Client: The target is the 2'-5' RNA ligase from Candidatus Taylorbacteria.

Target sequence: MKIAMKFFVGHIIEGEAGIYHEKITRTISEKFGTAPIHLKLPPHITIVPPFEWQDERQVKEALKDAASDSVGGSFNMAGFDHFSTGTIFVAVVPSLSMQNTFQIINNRFRIFNDYNMRGRNYIPHAAVARFLTGGQFSAIWDFLEDEDPVFRSEFNKVTLFGRMPGGWEILSEEMLR

Starting minibinder: RDRRLRRDFYRALARFAATRNRAYFREARRLLELLGDPVAMALFRQAIREHLATDDDDDPPPPSAADFRPPPI

A model of the two together, with the target as the first chain:
């Protein structure tokens, strides 16, 4: 019997957008005492939320297959948005190819986790602060008024993460077409 | 002031691109007219080229707050 492991699929944000995301995430954590998400994972956009599965090879092959059917390209990151008062993120202006890739991957992965197949539209986001109180949200949202990020970024690679005792680790990466 | 308009514009544009809901397109267009900013215009034009299928005004109402829930991670 194989031991179940936790996985998730994401896109690691590189270049100027990645550098900015790490910097602003660190600044928020240091200034407002919020969870240091910059220490746990690189800047990223989640594609398939965490799920458990017993066969790592099956998951890796699924990602490889889905990536081979997916077309990469550029997209934009601009400004900030939020979910309720608990999460603030750098807003993502997805390209059509990025949205198509999200659909392809989530459809292929639905046997592992059908979360994104159950709802309406998936909203891509690059979280900079999570688990916020209402007071923390208001303070951070006001602080960010002076920030005006606008970046073009490349969506050409997807990454499989696995949960190890010390945190999330990269298990594989697949290039998009 | 302009910063708030710009933040609202980016938010509307990103929501339009993610959802294709025409209410966000109309809000982004309205804010763009107030901004007059070349970077905002470039982003707007790119999103329209990629995501706007028609000019119809019969879009569904905007997504509810439940449509913007955080994922598990």

Consultant: The structures here are models, so every effect on binding is predicted rather than measured.

Client: What do Y10F in the binder's first helix and E50K in its third do together?

Consultant: Predicted affinity falls sharply. Binder Y10 originally rests against target A78, G79 and V150 and hydrogen-bonds to D148, while binder E50 lies against target S95. The mutant loses a hydroxyl and reverses a charge, but it cannot be placed reliably on the target, so contacts cannot show which matters.

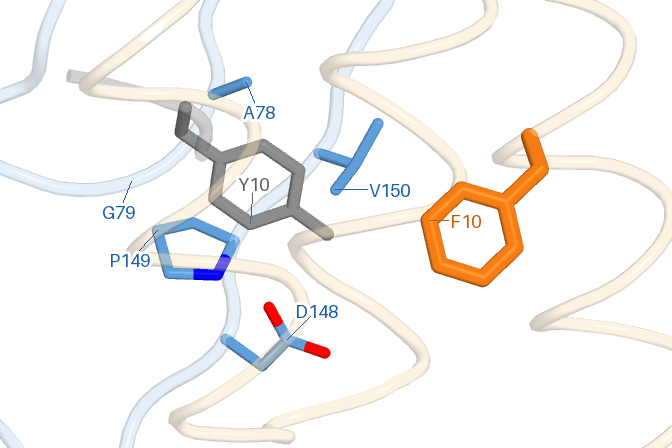
Y10F overlaid on the earlier pose near target A78, G79, D148 and V150, with the old side chain gray, the new orange and target residues blue. In every panel, a dashed line is a polar contact in that particular model; only those that persist from model to model count as bonds in the text.

Client: What about A17P in the first helix?

Consultant: The mutant is far less likely to bind, by the model, and has no dependable pose. Binder A17 touches target P94 and hydrogen-bonds through its backbone to Q99. Proline lacks an amide hydrogen and plausibly distorts this helix. The starting design remains the running best.

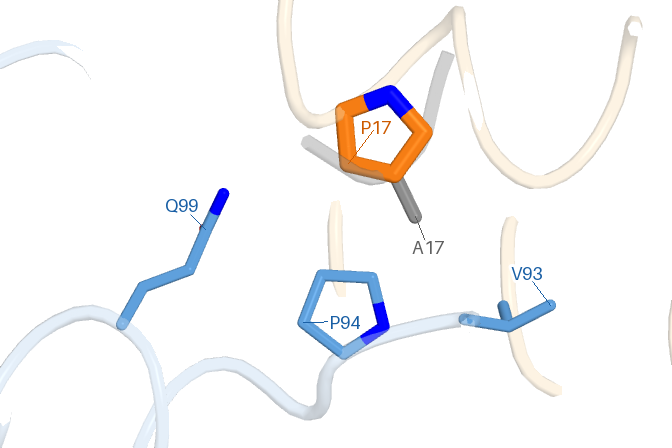
A17P beside target V93, P94 and Q99.

Client: And R69F, in the binder's tail loop?

Consultant: Computed binding goes up, and this becomes the running best. Arginine only grazes target F83 and Y115, whereas phenylalanine settles against P49, Y115, M117 and Y122. That largely nonpolar, aromatic patch probably suits a ring better than a charge.

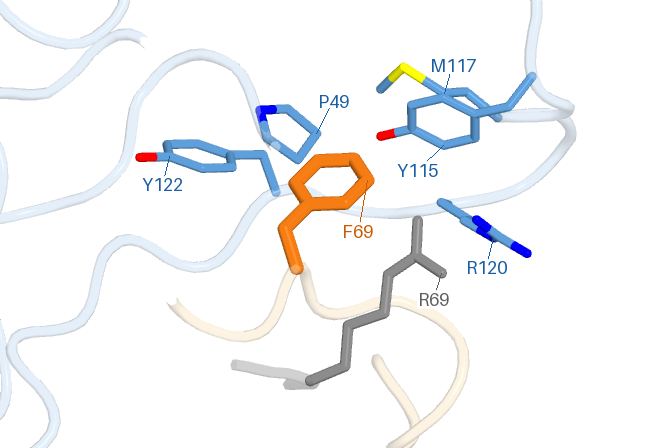
R69F near target P49, Y115, M117 and Y122, with the old binder overlaid on the new pose.

Client: How do the tail mutations A65S and P70D fare?

Consultant: The modelled interaction gets stronger, so both carry forward. Binder P70 scarcely reaches target R130, but D70 lies against it and hydrogen-bonds to target H125. Binder position 65 loses a glancing touch with target S84. Nearby, binder P71 gains target L41 and W168, while binder F68 leaves target F83 and I123. Aspartate may suit its polar, basic neighbours, though neither mutation is tested alone.

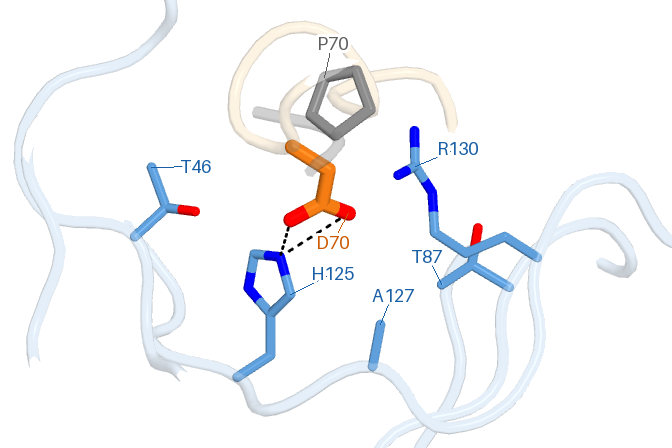
P70D among target T87, H125 and R130.

Client: What if Y10F is paired with I73V, at the tail's tip?

Consultant: Predicted affinity holds steady, and the running best stays. Binder V73 touches target I37, K40 and F131, just as isoleucine does. Binder F10 keeps the ring's packing but loses the hydrogen bond to target D148. The hydroxyl therefore looks dispensable, which casts suspicion on E50K in the first mutant.

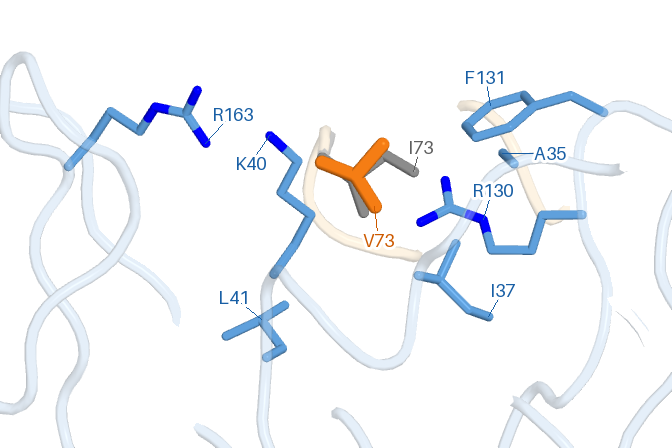
I73V near target I37, K40 and F131.

Client: What does E50Q do in the third helix?

Consultant: Computed binding hardly moves, so it is not kept. Glutamine stays against target S95 and adds a hydrogen bond to the L96 backbone, while binder P71 loses target L41. The negative charge seems unnecessary here.

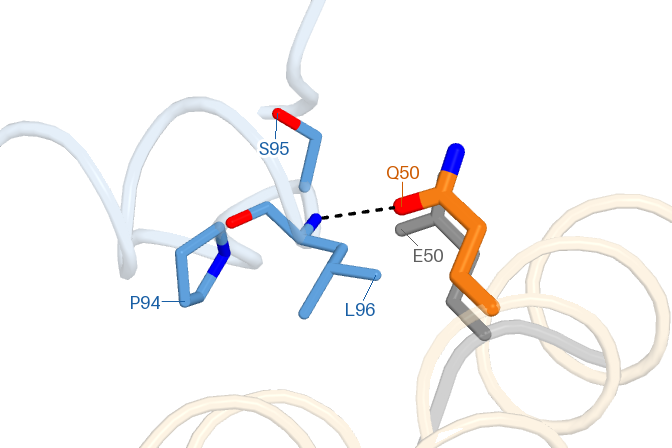
E50Q beside target P94, S95 and L96.

Client: And P72W in the tail?

Consultant: The mutant is about as likely to bind, by the model, and is set aside. Binder P72 makes backbone hydrogen bonds to target R163 and W168; tryptophan merely brushes L41, H44, R130 and W168. Binder D70 also loses target H125 and R130. Gains elsewhere, including binder P63 against target N121, may compensate.

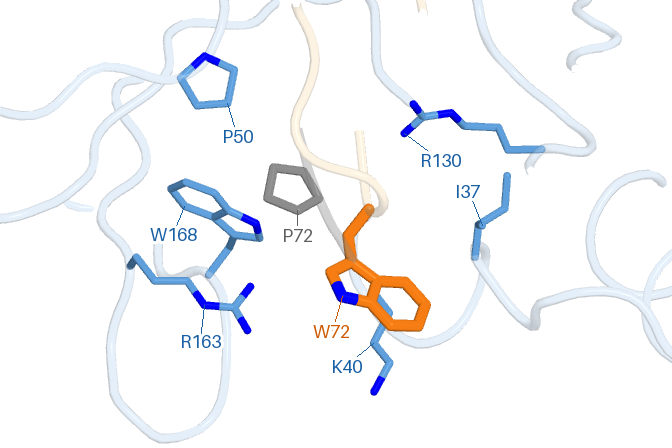
P72W near target R130, R163 and W168.

Client: How about R3Y in the first helix with P62S in the tail?

Consultant: The modelled interaction gets much weaker, and neither carries forward. Binder R3 lies against target E145 and forms a salt bridge with D146, while binder P62 only skims target N121. Removing a positive charge beside those acids could hurt, as could loosening the tail, but there is no trustworthy pose to judge from.

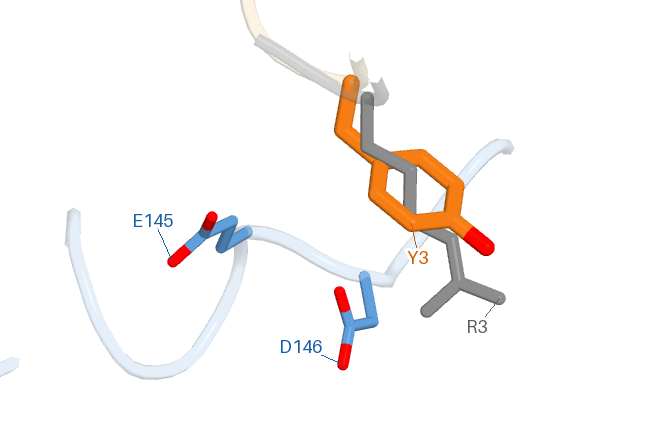
R3Y beside target E145 and D146.

Client: What happens with D56L, earlier in that loop?

Consultant: There is no real change in predicted affinity, so aspartate stays. It makes only faint contact with target R120, and leucine finds no lasting partner. This position appears peripheral.

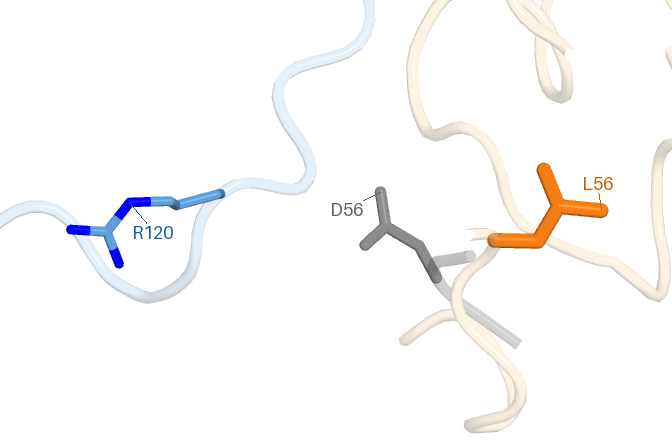
D56L with target R120.

Client: What about Q46E in the third helix with P72G in the tail?

Consultant: Predicted affinity rises, giving a new running best. Binder E46 keeps glutamine's hydrogen bond to target N76 and adds a salt bridge to R152. The pose shifts, and the backbone at binder position 72 bonds to target R130 instead of R163 and W168. Binder F68 gains target F83, N121 and I123, although binder R20 and D70 lose their bonds to target Q99 and H125, respectively. The charge pair, glycine's flexibility or both could be responsible.

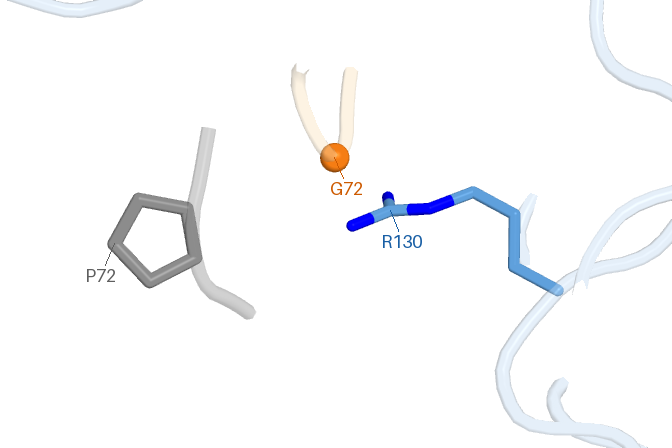
P72G near target R130, with the old binder overlaid on the new pose.

Client: And A18F in the first helix, with the reversal G72P?

Consultant: Computed binding goes down steeply, so both are dropped. Binder A18 touches target I123 and P124, with a backbone hydrogen bond to Q99. Phenylalanine keeps these and adds target P94, F102 and Y122. Binder P72 retains the bond to target R130 and adds P50. These richer contacts do not explain the loss; crowding by the ring or a stiffer tail might.

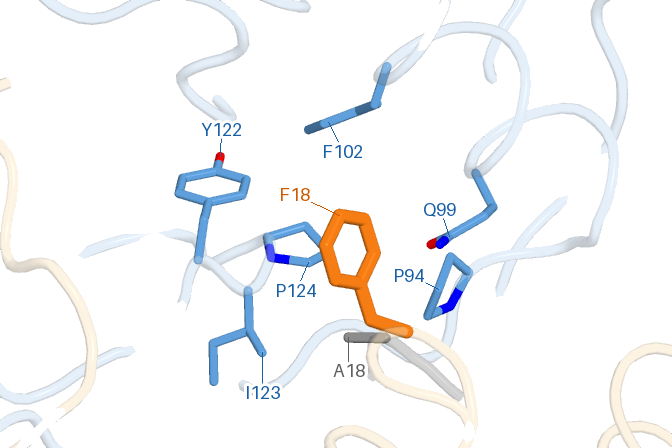
A18F among target P94, Q99, F102, Y122, I123 and P124.

Client: What does R20H do, just past the first helix?

Consultant: It leaves the modelled interaction about as strong, and is not adopted. Arginine hardly meets target L96, while histidine hydrogen-bonds to Q99. That bond may do little more than replace one to water.

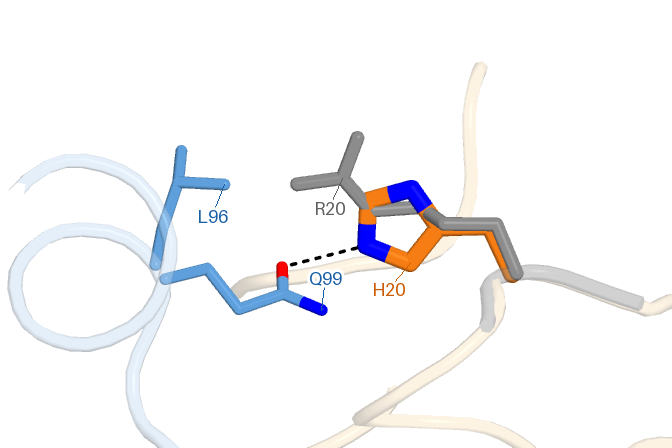
R20H beside target L96 and Q99.

Client: How about R15L in the first helix with D70I in the tail?

Consultant: This mutant is less likely to bind, by the model, so the running best stands. Binder position 15 trades a salt bridge with target D81 for contact with I123. Binder position 70 stays against target F83 but loses its hydrogen bond to T87. Other polar contacts rearrange, with binder R4 losing its salt bridge to target E145 and binder R11 gaining one to target D81. Nonpolar packing seemingly fails to replace the lost polar pairs, though either mutation could dominate.

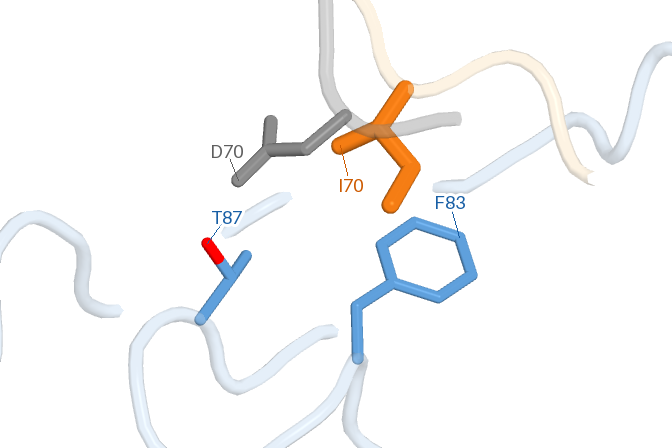
D70I beside target F83 and T87.

Client: What does E50Q do on the present running best?

Consultant: Computed binding stays level, and glutamate remains. Both side chains touch target S95 and hydrogen-bond to the L96 backbone, so they appear interchangeable.

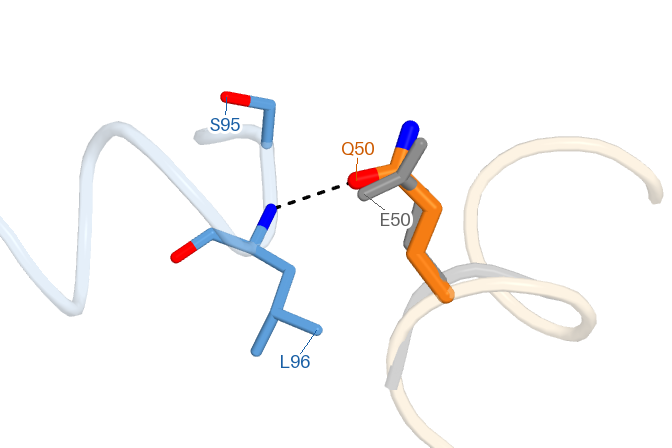
E50Q with target S95 and L96.

Client: And R7Y with R11K, both in the first helix?

Consultant: Predicted affinity falls, and neither is kept. Binder R7 lies against target W141 and E145 and bonds to the W141 backbone; tyrosine instead bonds to the backbones of L144 and E147. Binder K11 still touches target D81 but lacks arginine's hydrogen bond to H82. Arginine's reach and multiple hydrogen-bond donors may matter at either position.

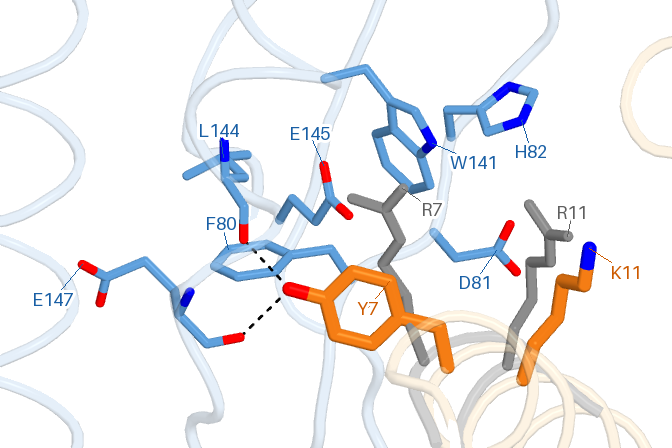
R7Y and R11K near target D81, H82, W141, L144, E145 and E147.

Client: Which design is best overall?

Consultant: The one carrying Q46E, A65S, R69F, P70D and P72G. Its predicted binding is far stronger than the start's, and its interface is modelled with confidence.

Final sequence: RDRRLRRDFYRALARFAATRNRAYFREARRLLELLGDPVAMALFREAIREHLATDDDDDPPPPSSADFFDPGI

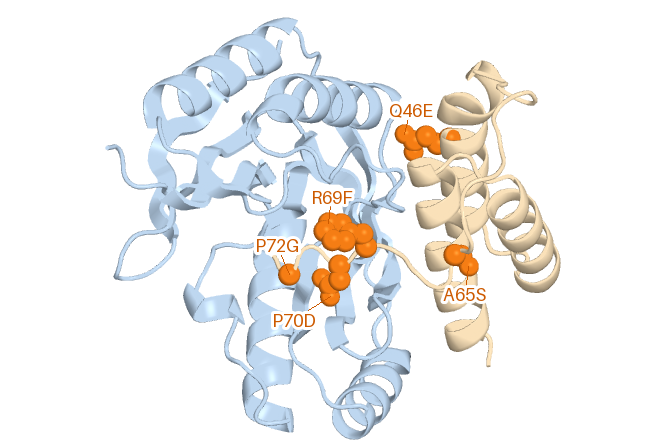
The final complex, with the target pale blue, the binder pale orange and side chains that differ from the start as orange spheres.

Client: So what does this target want from a binder?

Consultant: The predictions favor a first helix with arginines at 3, 4, 7, 11 and 15, facing target D81, E145 and D146, and an aromatic ring at binder position 10. They retain small alanines at binder positions 17 and 18. In the third helix, they favor glutamate at 46, beside target R152, and glutamate or glutamine at binder position 50.

In the tail, the clearest evidence supports phenylalanine at 69, against target P49, Y115 and Y122. Aspartate at binder position 70 and glycine at 72 are favored too, although they, like E46, arrive in paired mutations. Binder F68, P71 and I73 supply further nonpolar packing.

The predictions argue against proline at binder position 17. With less certainty, because the mutations come in pairs, they also discourage lysine at 50, bulk at 18, isoleucine at 70 and replacing the arginines at 3, 7, 11 or 15. Extra contacts alone do not guarantee higher predicted affinity.